# Reading a minibinder's interface with a YlbF family regulator

The target was a YlbF family regulator from Bacillota, possibly one domain of the full protein. Its site was mostly helical, with hydrophobic side chains lying among polar and charged ones.

Target sequence: MIESSIEELFNSINNSNEYKEYKLIVNTLESNKEVIDLIEEIKKLQKEAVNLEYKNDDRYLELDKLIKEKEKILNNNKDYQEYLSKLKDFNNTLLASSSLIEDYVTDKVSI

Starting 63-residue minibinder: MKEELKKEFDELASEFDGAEEYGEENPDDPRARNRAEIAEMLGFMLRKEAVKLIKEVEEKENA

Predicted complex (target, then binder):
């Protein structure tokens, strides 16, 4: 049941226009080494920061500060701004999916 | 309740982490890479939502 639902989720996201547009802008950015390297650094830091916060580890606060500093470097870059726009559209799709997961978990814990 | 909530999120996050690892182990498989990319983003979003929900539960129990 859960495994089947996860597979349906992957297929739905993989086929979405938002994911396809996100992949296109990422592919375009791969030819701009300066921008893509910074984006990858930011993604790595964001992932680490979320994991630390999830563990109740205050070290995430320094990572958030570093992320903001790196984002300032990219803030005026036109390609980065397009990347953010497509990422936002894709995140809205993911957010709908994660809200359903959140509702399932809270029901299971009886909250 | 907070610990039970984290347990359920951890179990689901483990599924996404597994799909991510599979893509890393199979770099020549485009399907595995696409699934790993989606799983990475889902795992990130799941953990963000889990942090938010746990804080909301704590605020609710303290009210």
């Amino acid at each position: 049941m859960i495994e089947s639902s996860i597979e349906e989720l992957f297929n739905s996201i993989n086929n979405s226009n938002e994911y396809k547009e996100y992949k296109l802008i990422v592919n375009t950015l791969e030819s701009n080494k300066e921008v893509i390297d910074l984006i990858e650094e930011i993604k790595k830091l964001q992932k680490e920061a979320v994991n630390l916060e999830y563990k109740n580890d205050d070290r995430y606060l320094e990572l958030d500060k570093l992320i903001k500093e790196k984002e300032k470097i990219l803030n005026n870059n036109k390609d980065y701004q397009e990347y953010l726009s497509k990422l936002k559209d894709f995140n809205n799709t993911l957010l709908a999916s994660s809200s359903l997961i959140e509702d399932y978990v809270t029901d299971k814990v009886s909250i | 309740m907070k610990e039970e909530l984290k347990k359920e999120f951890d179990e689901l996050a483990s599924e996404f982490d597994g799909a991510e690892e599979y893509g890393e182990e199979n770099p020549d498989d485009p399907r595995a890479r696409n699934r790993a990319e989606i799983a990475e983003m889902l795992g990130f979003m799941l953990r963000k939502e889990a942090v938010k929900l746990i804080k909301e539960v704590e605020e609710k129990e303290n009210a």

All structures and binding effects here were computed, not measured, and may be mistaken. In each round, a script made substitutions in the incumbent, the best binder so far.

## The two binder helices

Round 1 modified the binder through E4→F, E37→W and V51→H, and its predicted affinity fell. Binder E4 had touched target V109, E37 had hydrogen-bonded to target Y19, and V51 had rested against target E53 and Y54. The variant could not be placed reliably, so the cause was unclear, and the starting design stayed.

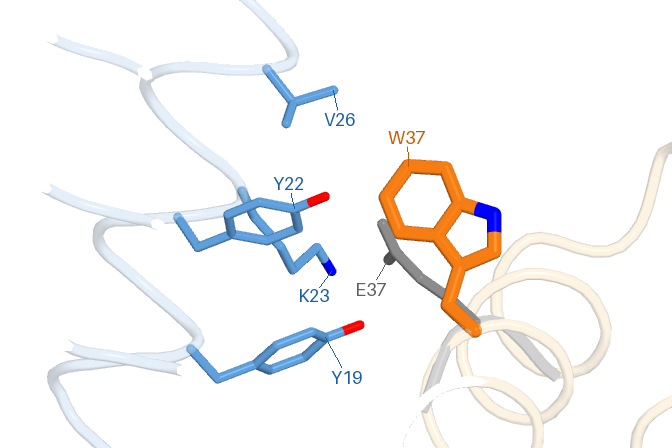
E37→W laid onto the earlier pose near target Y19, Y22 and K23, with the old side chain gray, the new one orange and target residues blue. Dashes in these pictures mark polar contacts in a single prediction; a bond that most other predictions lack is treated as absent in the text.

Computationally, the round 2 binder carrying L12→I bound more favorably than the incumbent and replaced it. On helix 1, leucine had met target I6 and I101, whereas isoleucine met I101 and Y104. Isoleucine branches closer to the backbone, and that shape may have suited this hydrophobic patch better.

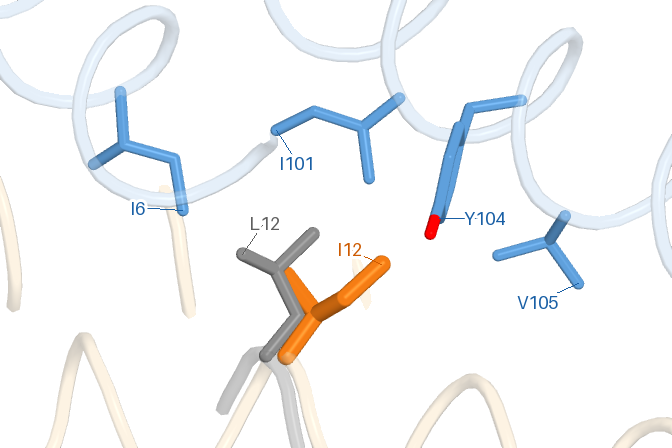
L12→I beside target I6, I101, Y104 and V105.

In round 3, N34→Q, E37→I and E40→K pushed predicted binding sharply downward and were discarded. These helix 2 positions had supplied hydrogen bonds to target N14 and Y19 and salt bridges to target K23 and K47. No trustworthy pose emerged, but neither isoleucine nor lysine could have preserved a salt bridge to a lysine.

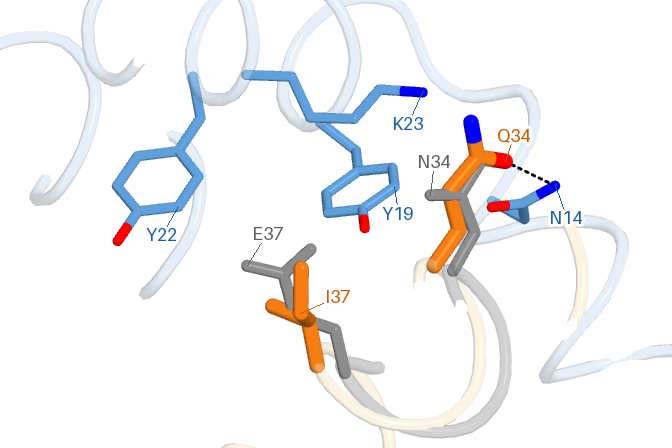
N34→Q and E37→I near target N14, Y19, Y22 and K23.

## Helix 2 and its polar partners

Round 4 introduced R35→K, L46→V and E49→R, and predicted affinity rose greatly, making this the incumbent. Binder E49 had sat close to target E102, acid against acid. Arginine formed a salt bridge there, hydrogen-bonded to target S98 and lay against S99. Binder K35 kept the bridge to target E7, while V46 touched target S98 as well as I101. Replacing repulsion with attraction was the likeliest explanation, though the three changes came together.

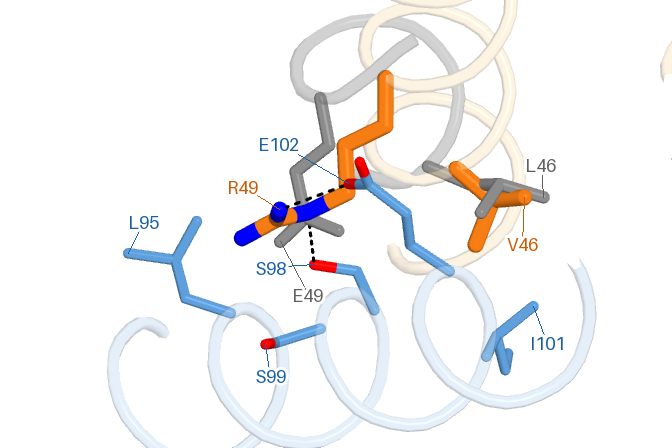
E49→R and L46→V among target L95, S98, S99, I101 and E102.

The round 5 binder, with E37→D, M41→N and L53→M, was computed to bind far less favorably than the incumbent and was dropped. The shorter D37 lost the bridge to target K23 and only grazed Y19. Polar N41 scarcely reached target F90 and L94, which methionine had covered, and M53 traded target I111 for E102. Lost reach at 37 and 41 plausibly contributed.

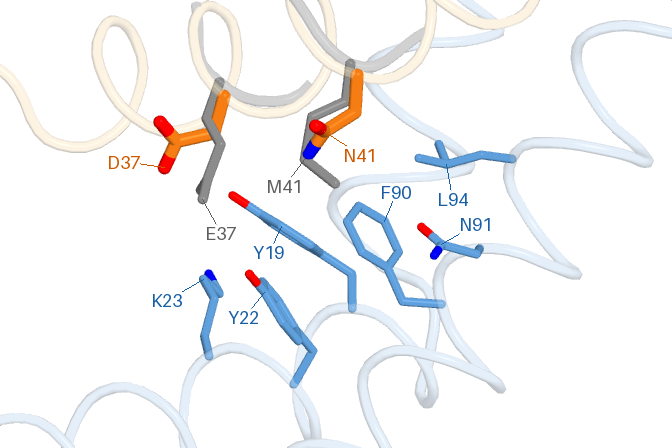
M41→N and E37→D near target Y19, K23, F90 and L94.

In round 6, D10→E, E15→Q and N34→E left predicted binding essentially unmoved, so the incumbent stayed. Binder position 10 had no lasting contact either way. Q15 removed a negative charge near target E3, while E34 still leaned on target Y19 but lost its hydrogen bonds to N14 and Y19. A gain and a loss may have cancelled, or both may have been small.

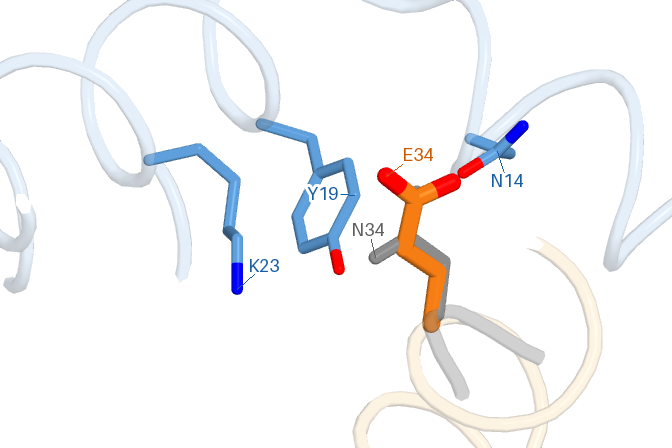
N34→E beside target N14, Y19 and K23.

Round 7 brought L5→I, A19→I and R49→K, and predicted affinity held steady, with nothing carried forward. Binder I5 kept target V109 but lost I111, and I19 touched target F10 as alanine had. K49 retained the bridge to target E102 while its hydrogen bond moved from S98 to S99, suggesting that either long, positive side chain could serve.

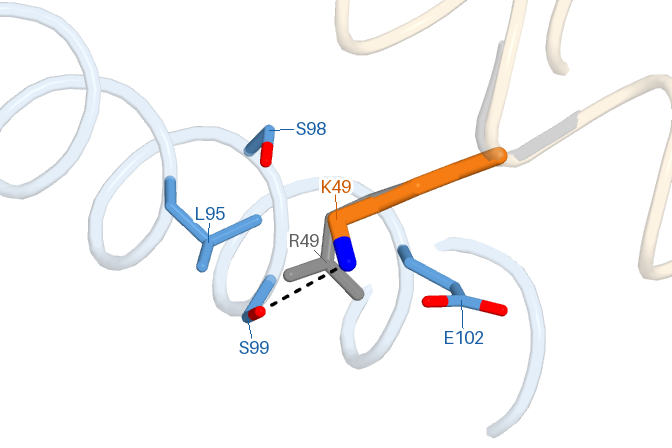
R49→K near target L95, S98, S99 and E102, with the old binder laid onto the new pose.

In round 8, the binder carrying I12→L, E15→Q and R49→D compared very unfavorably with the incumbent in predicted binding and was set aside. Binder L12 touched target I2 instead of I101 and Y104, and Q15 kept target E3 but lost I6. D49 still hydrogen-bonded to target S98 but put a negative charge beside E102. Both repulsion and altered packing could have contributed.

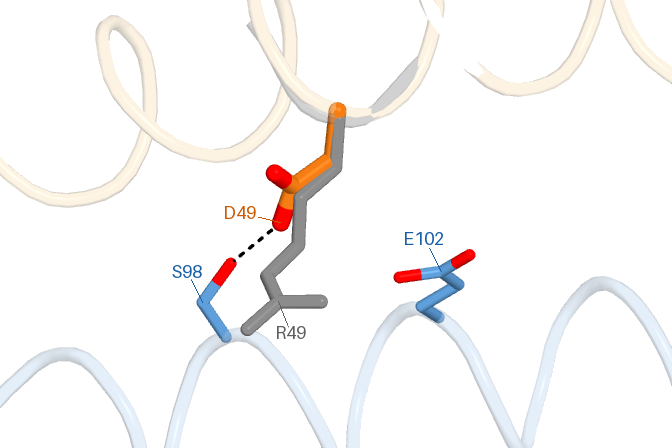
R49→D beside target S98 and E102, with the old binder laid onto the new pose.

## Around the target's F10, L94 and E102

In round 9, A19→I alone pushed predicted binding neither way and was not kept. Alanine had touched target F10, but the larger isoleucine found no consistent partner in this model, so its extra hydrophobic surface apparently went unused.

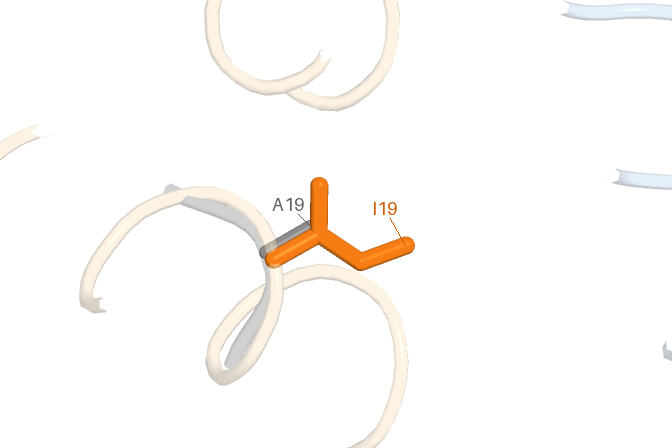
A19→I with the old binder laid onto the new pose and no target residue near enough to draw.

Round 10 made only R49→D, and predicted affinity fell steeply, leaving the incumbent in place. Arginine had engaged target S98, S99 and E102, whereas the aspartate variant had no dependable pose. This isolated the importance of binder position 49, where a short acid presumably both forfeited the salt bridge and repelled target E102.

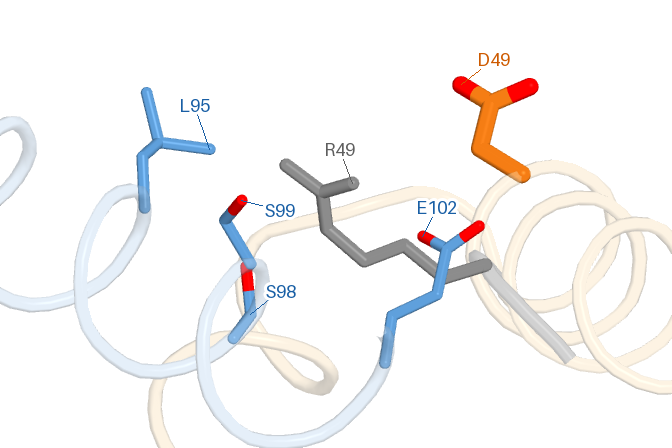
R49→D laid onto the earlier pose near target L95, S98, S99 and E102.

Computationally, round 11's A19→V, M41→H and L42→F bound far less favorably than the incumbent and were rejected. Binder A19 had touched target F10, M41 had covered F90 and L94, and L42 had nestled against L94, S97, S98 and I101. Rigid rings may have fitted poorly where aliphatic chains had been, but the pose was too uncertain to tell.

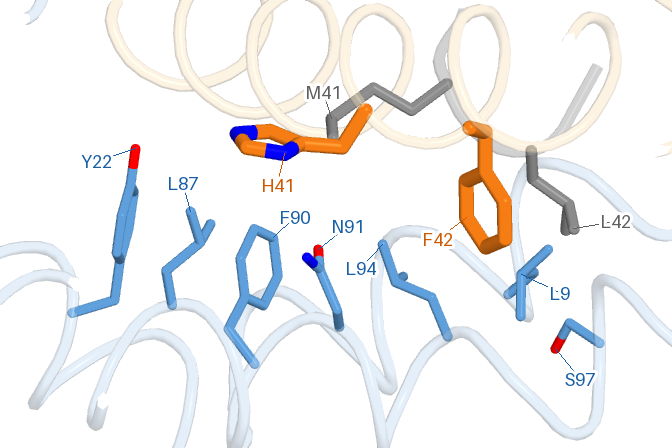
L42→F and M41→H near target L9, F90, L94 and S97.

## The flanks and the hydrophobic middle

In round 12, L5→V, E15→I and R31→D pushed predicted binding upward, and all three entered the incumbent. Binder E15 had lain near the like-charged target E3. Isoleucine removed that charge and added target I2 to its contacts with E3 and I6. Binder V5 kept only target V109, while D31 exchanged links to target E7 and N11 for a hydrogen bond to N14. Hydrophobic packing at 15 was a plausible contributor, though it was never tested alone.

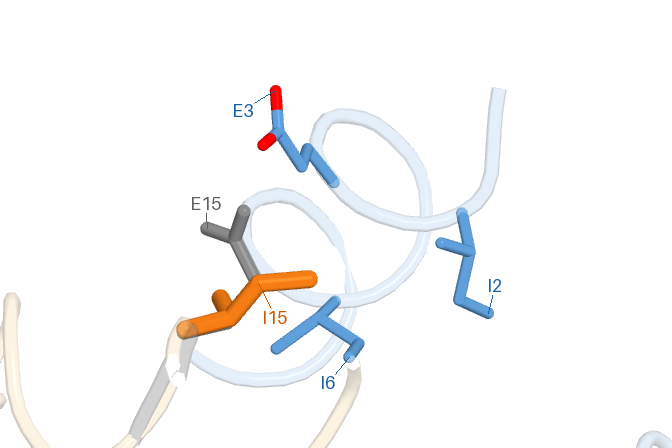
E15→I against target I2, E3 and I6.

Round 13 changed the binder through E4→L, F9→L and L42→Y, and predicted affinity dropped heavily, so none was retained. Binder E4 and F9 had touched target V109 and V105, and L42 had met L94, S97 and S98. The variant's placement was unresolved. A second aromatic at 42 had now accompanied a large loss, hinting at limited room without proving it.

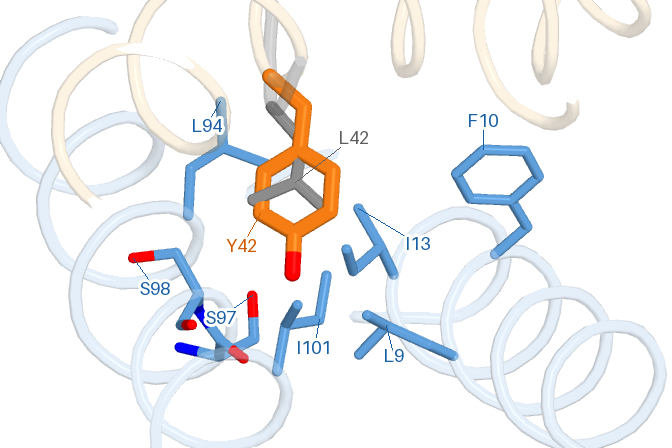
L42→Y among target L9, F10, I13, L94, S97, S98 and I101.

The round 14 binder, carrying V5→L, N34→E and L53→M, was modelled to bind less favorably than the incumbent, which stayed. Binder L5 regained target I111, while M53 traded it for E102. E34 bridged to target K23 but gave up N14 and Y19, and helix 1 lost contacts with target I2 and I6. Since N34→E had also appeared in a neutral round, it could not simply be blamed.

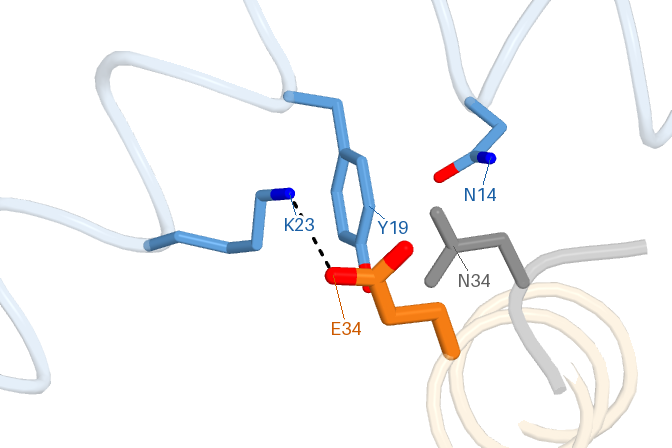
N34→E near target N14, Y19 and K23.

In round 15, I15→W, M41→I and R49→L drove predicted binding far downward and were discarded. Binder W15 reached target F10 but lost I2, and I41 kept target F90 but lost L94. L49 still touched target S98 and E102, yet could form neither a hydrogen bond nor a salt bridge with its side chain. Merely filling that space seemed insufficient, although the other substitutions may have shared the cost.

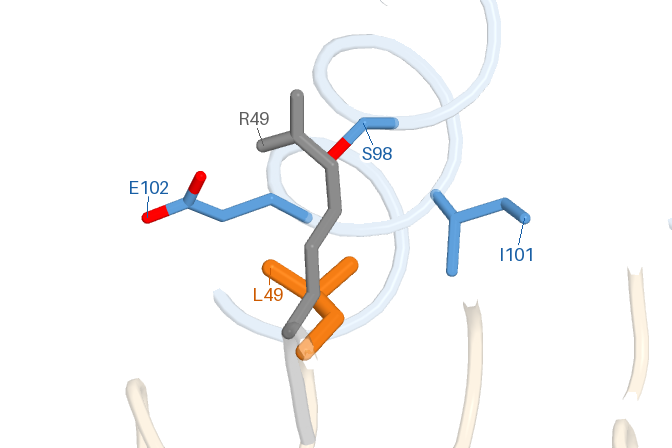
R49→L beside target S98, I101 and E102, with the old binder laid onto the new pose.

Round 16 applied A19→I to the newer incumbent, and predicted affinity held level, so alanine stayed. This time isoleucine did touch target F10, as alanine had, but the added bulk again brought no evident benefit.

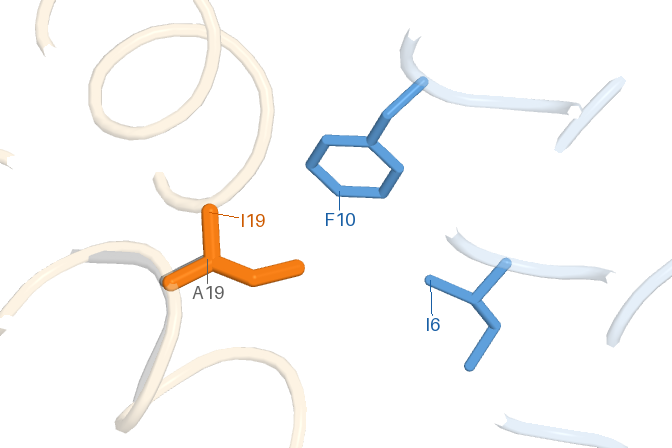
A19→I near target I6 and F10, with the old binder laid onto the new pose.

## The whole interface

The best design was the round 12 incumbent, combining L5→V, L12→I, E15→I, R31→D, R35→K, L46→V and E49→R. It had a confidently modelled interface and was predicted to bind far better than the starting design.

Final sequence: MKEEVKKEFDEIASIFDGAEEYGEENPDDPDARNKAEIAEMLGFMVRKRAVKLIKEVEEKENA

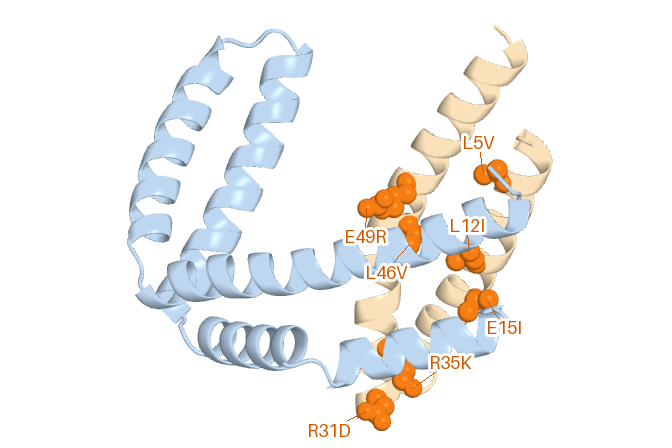
The final complex, with the target pale blue, the binder pale orange and side chains differing from the start as orange spheres.

The predictions most clearly favored a long, positive side chain at binder position 49, facing target E102 and S98. Arginine served, lysine appeared comparable, and aspartate was strongly disfavored. They also favored isoleucine over leucine at binder position 12, against target I101 and Y104.

With less certainty, because these substitutions came in groups, they favored isoleucine at binder 15 beside target I2 and I6, methionine at 41 across F90 and L94, and leucine at 42 against L94, S97 and S98. At the polar edge, glutamate at binder 37 reached both target Y19 and K23, and every replacement appeared in a variant predicted to be weaker. Binder F16, I38 and M45 supplied further hydrophobic contacts but were never varied.

On this evidence, the predictions argued against an acid at binder 49 and, more tentatively, against leucine there, rings at 42, or shorter side chains at 37 and 41. Extra bulk at binder 19 offered no predicted gain.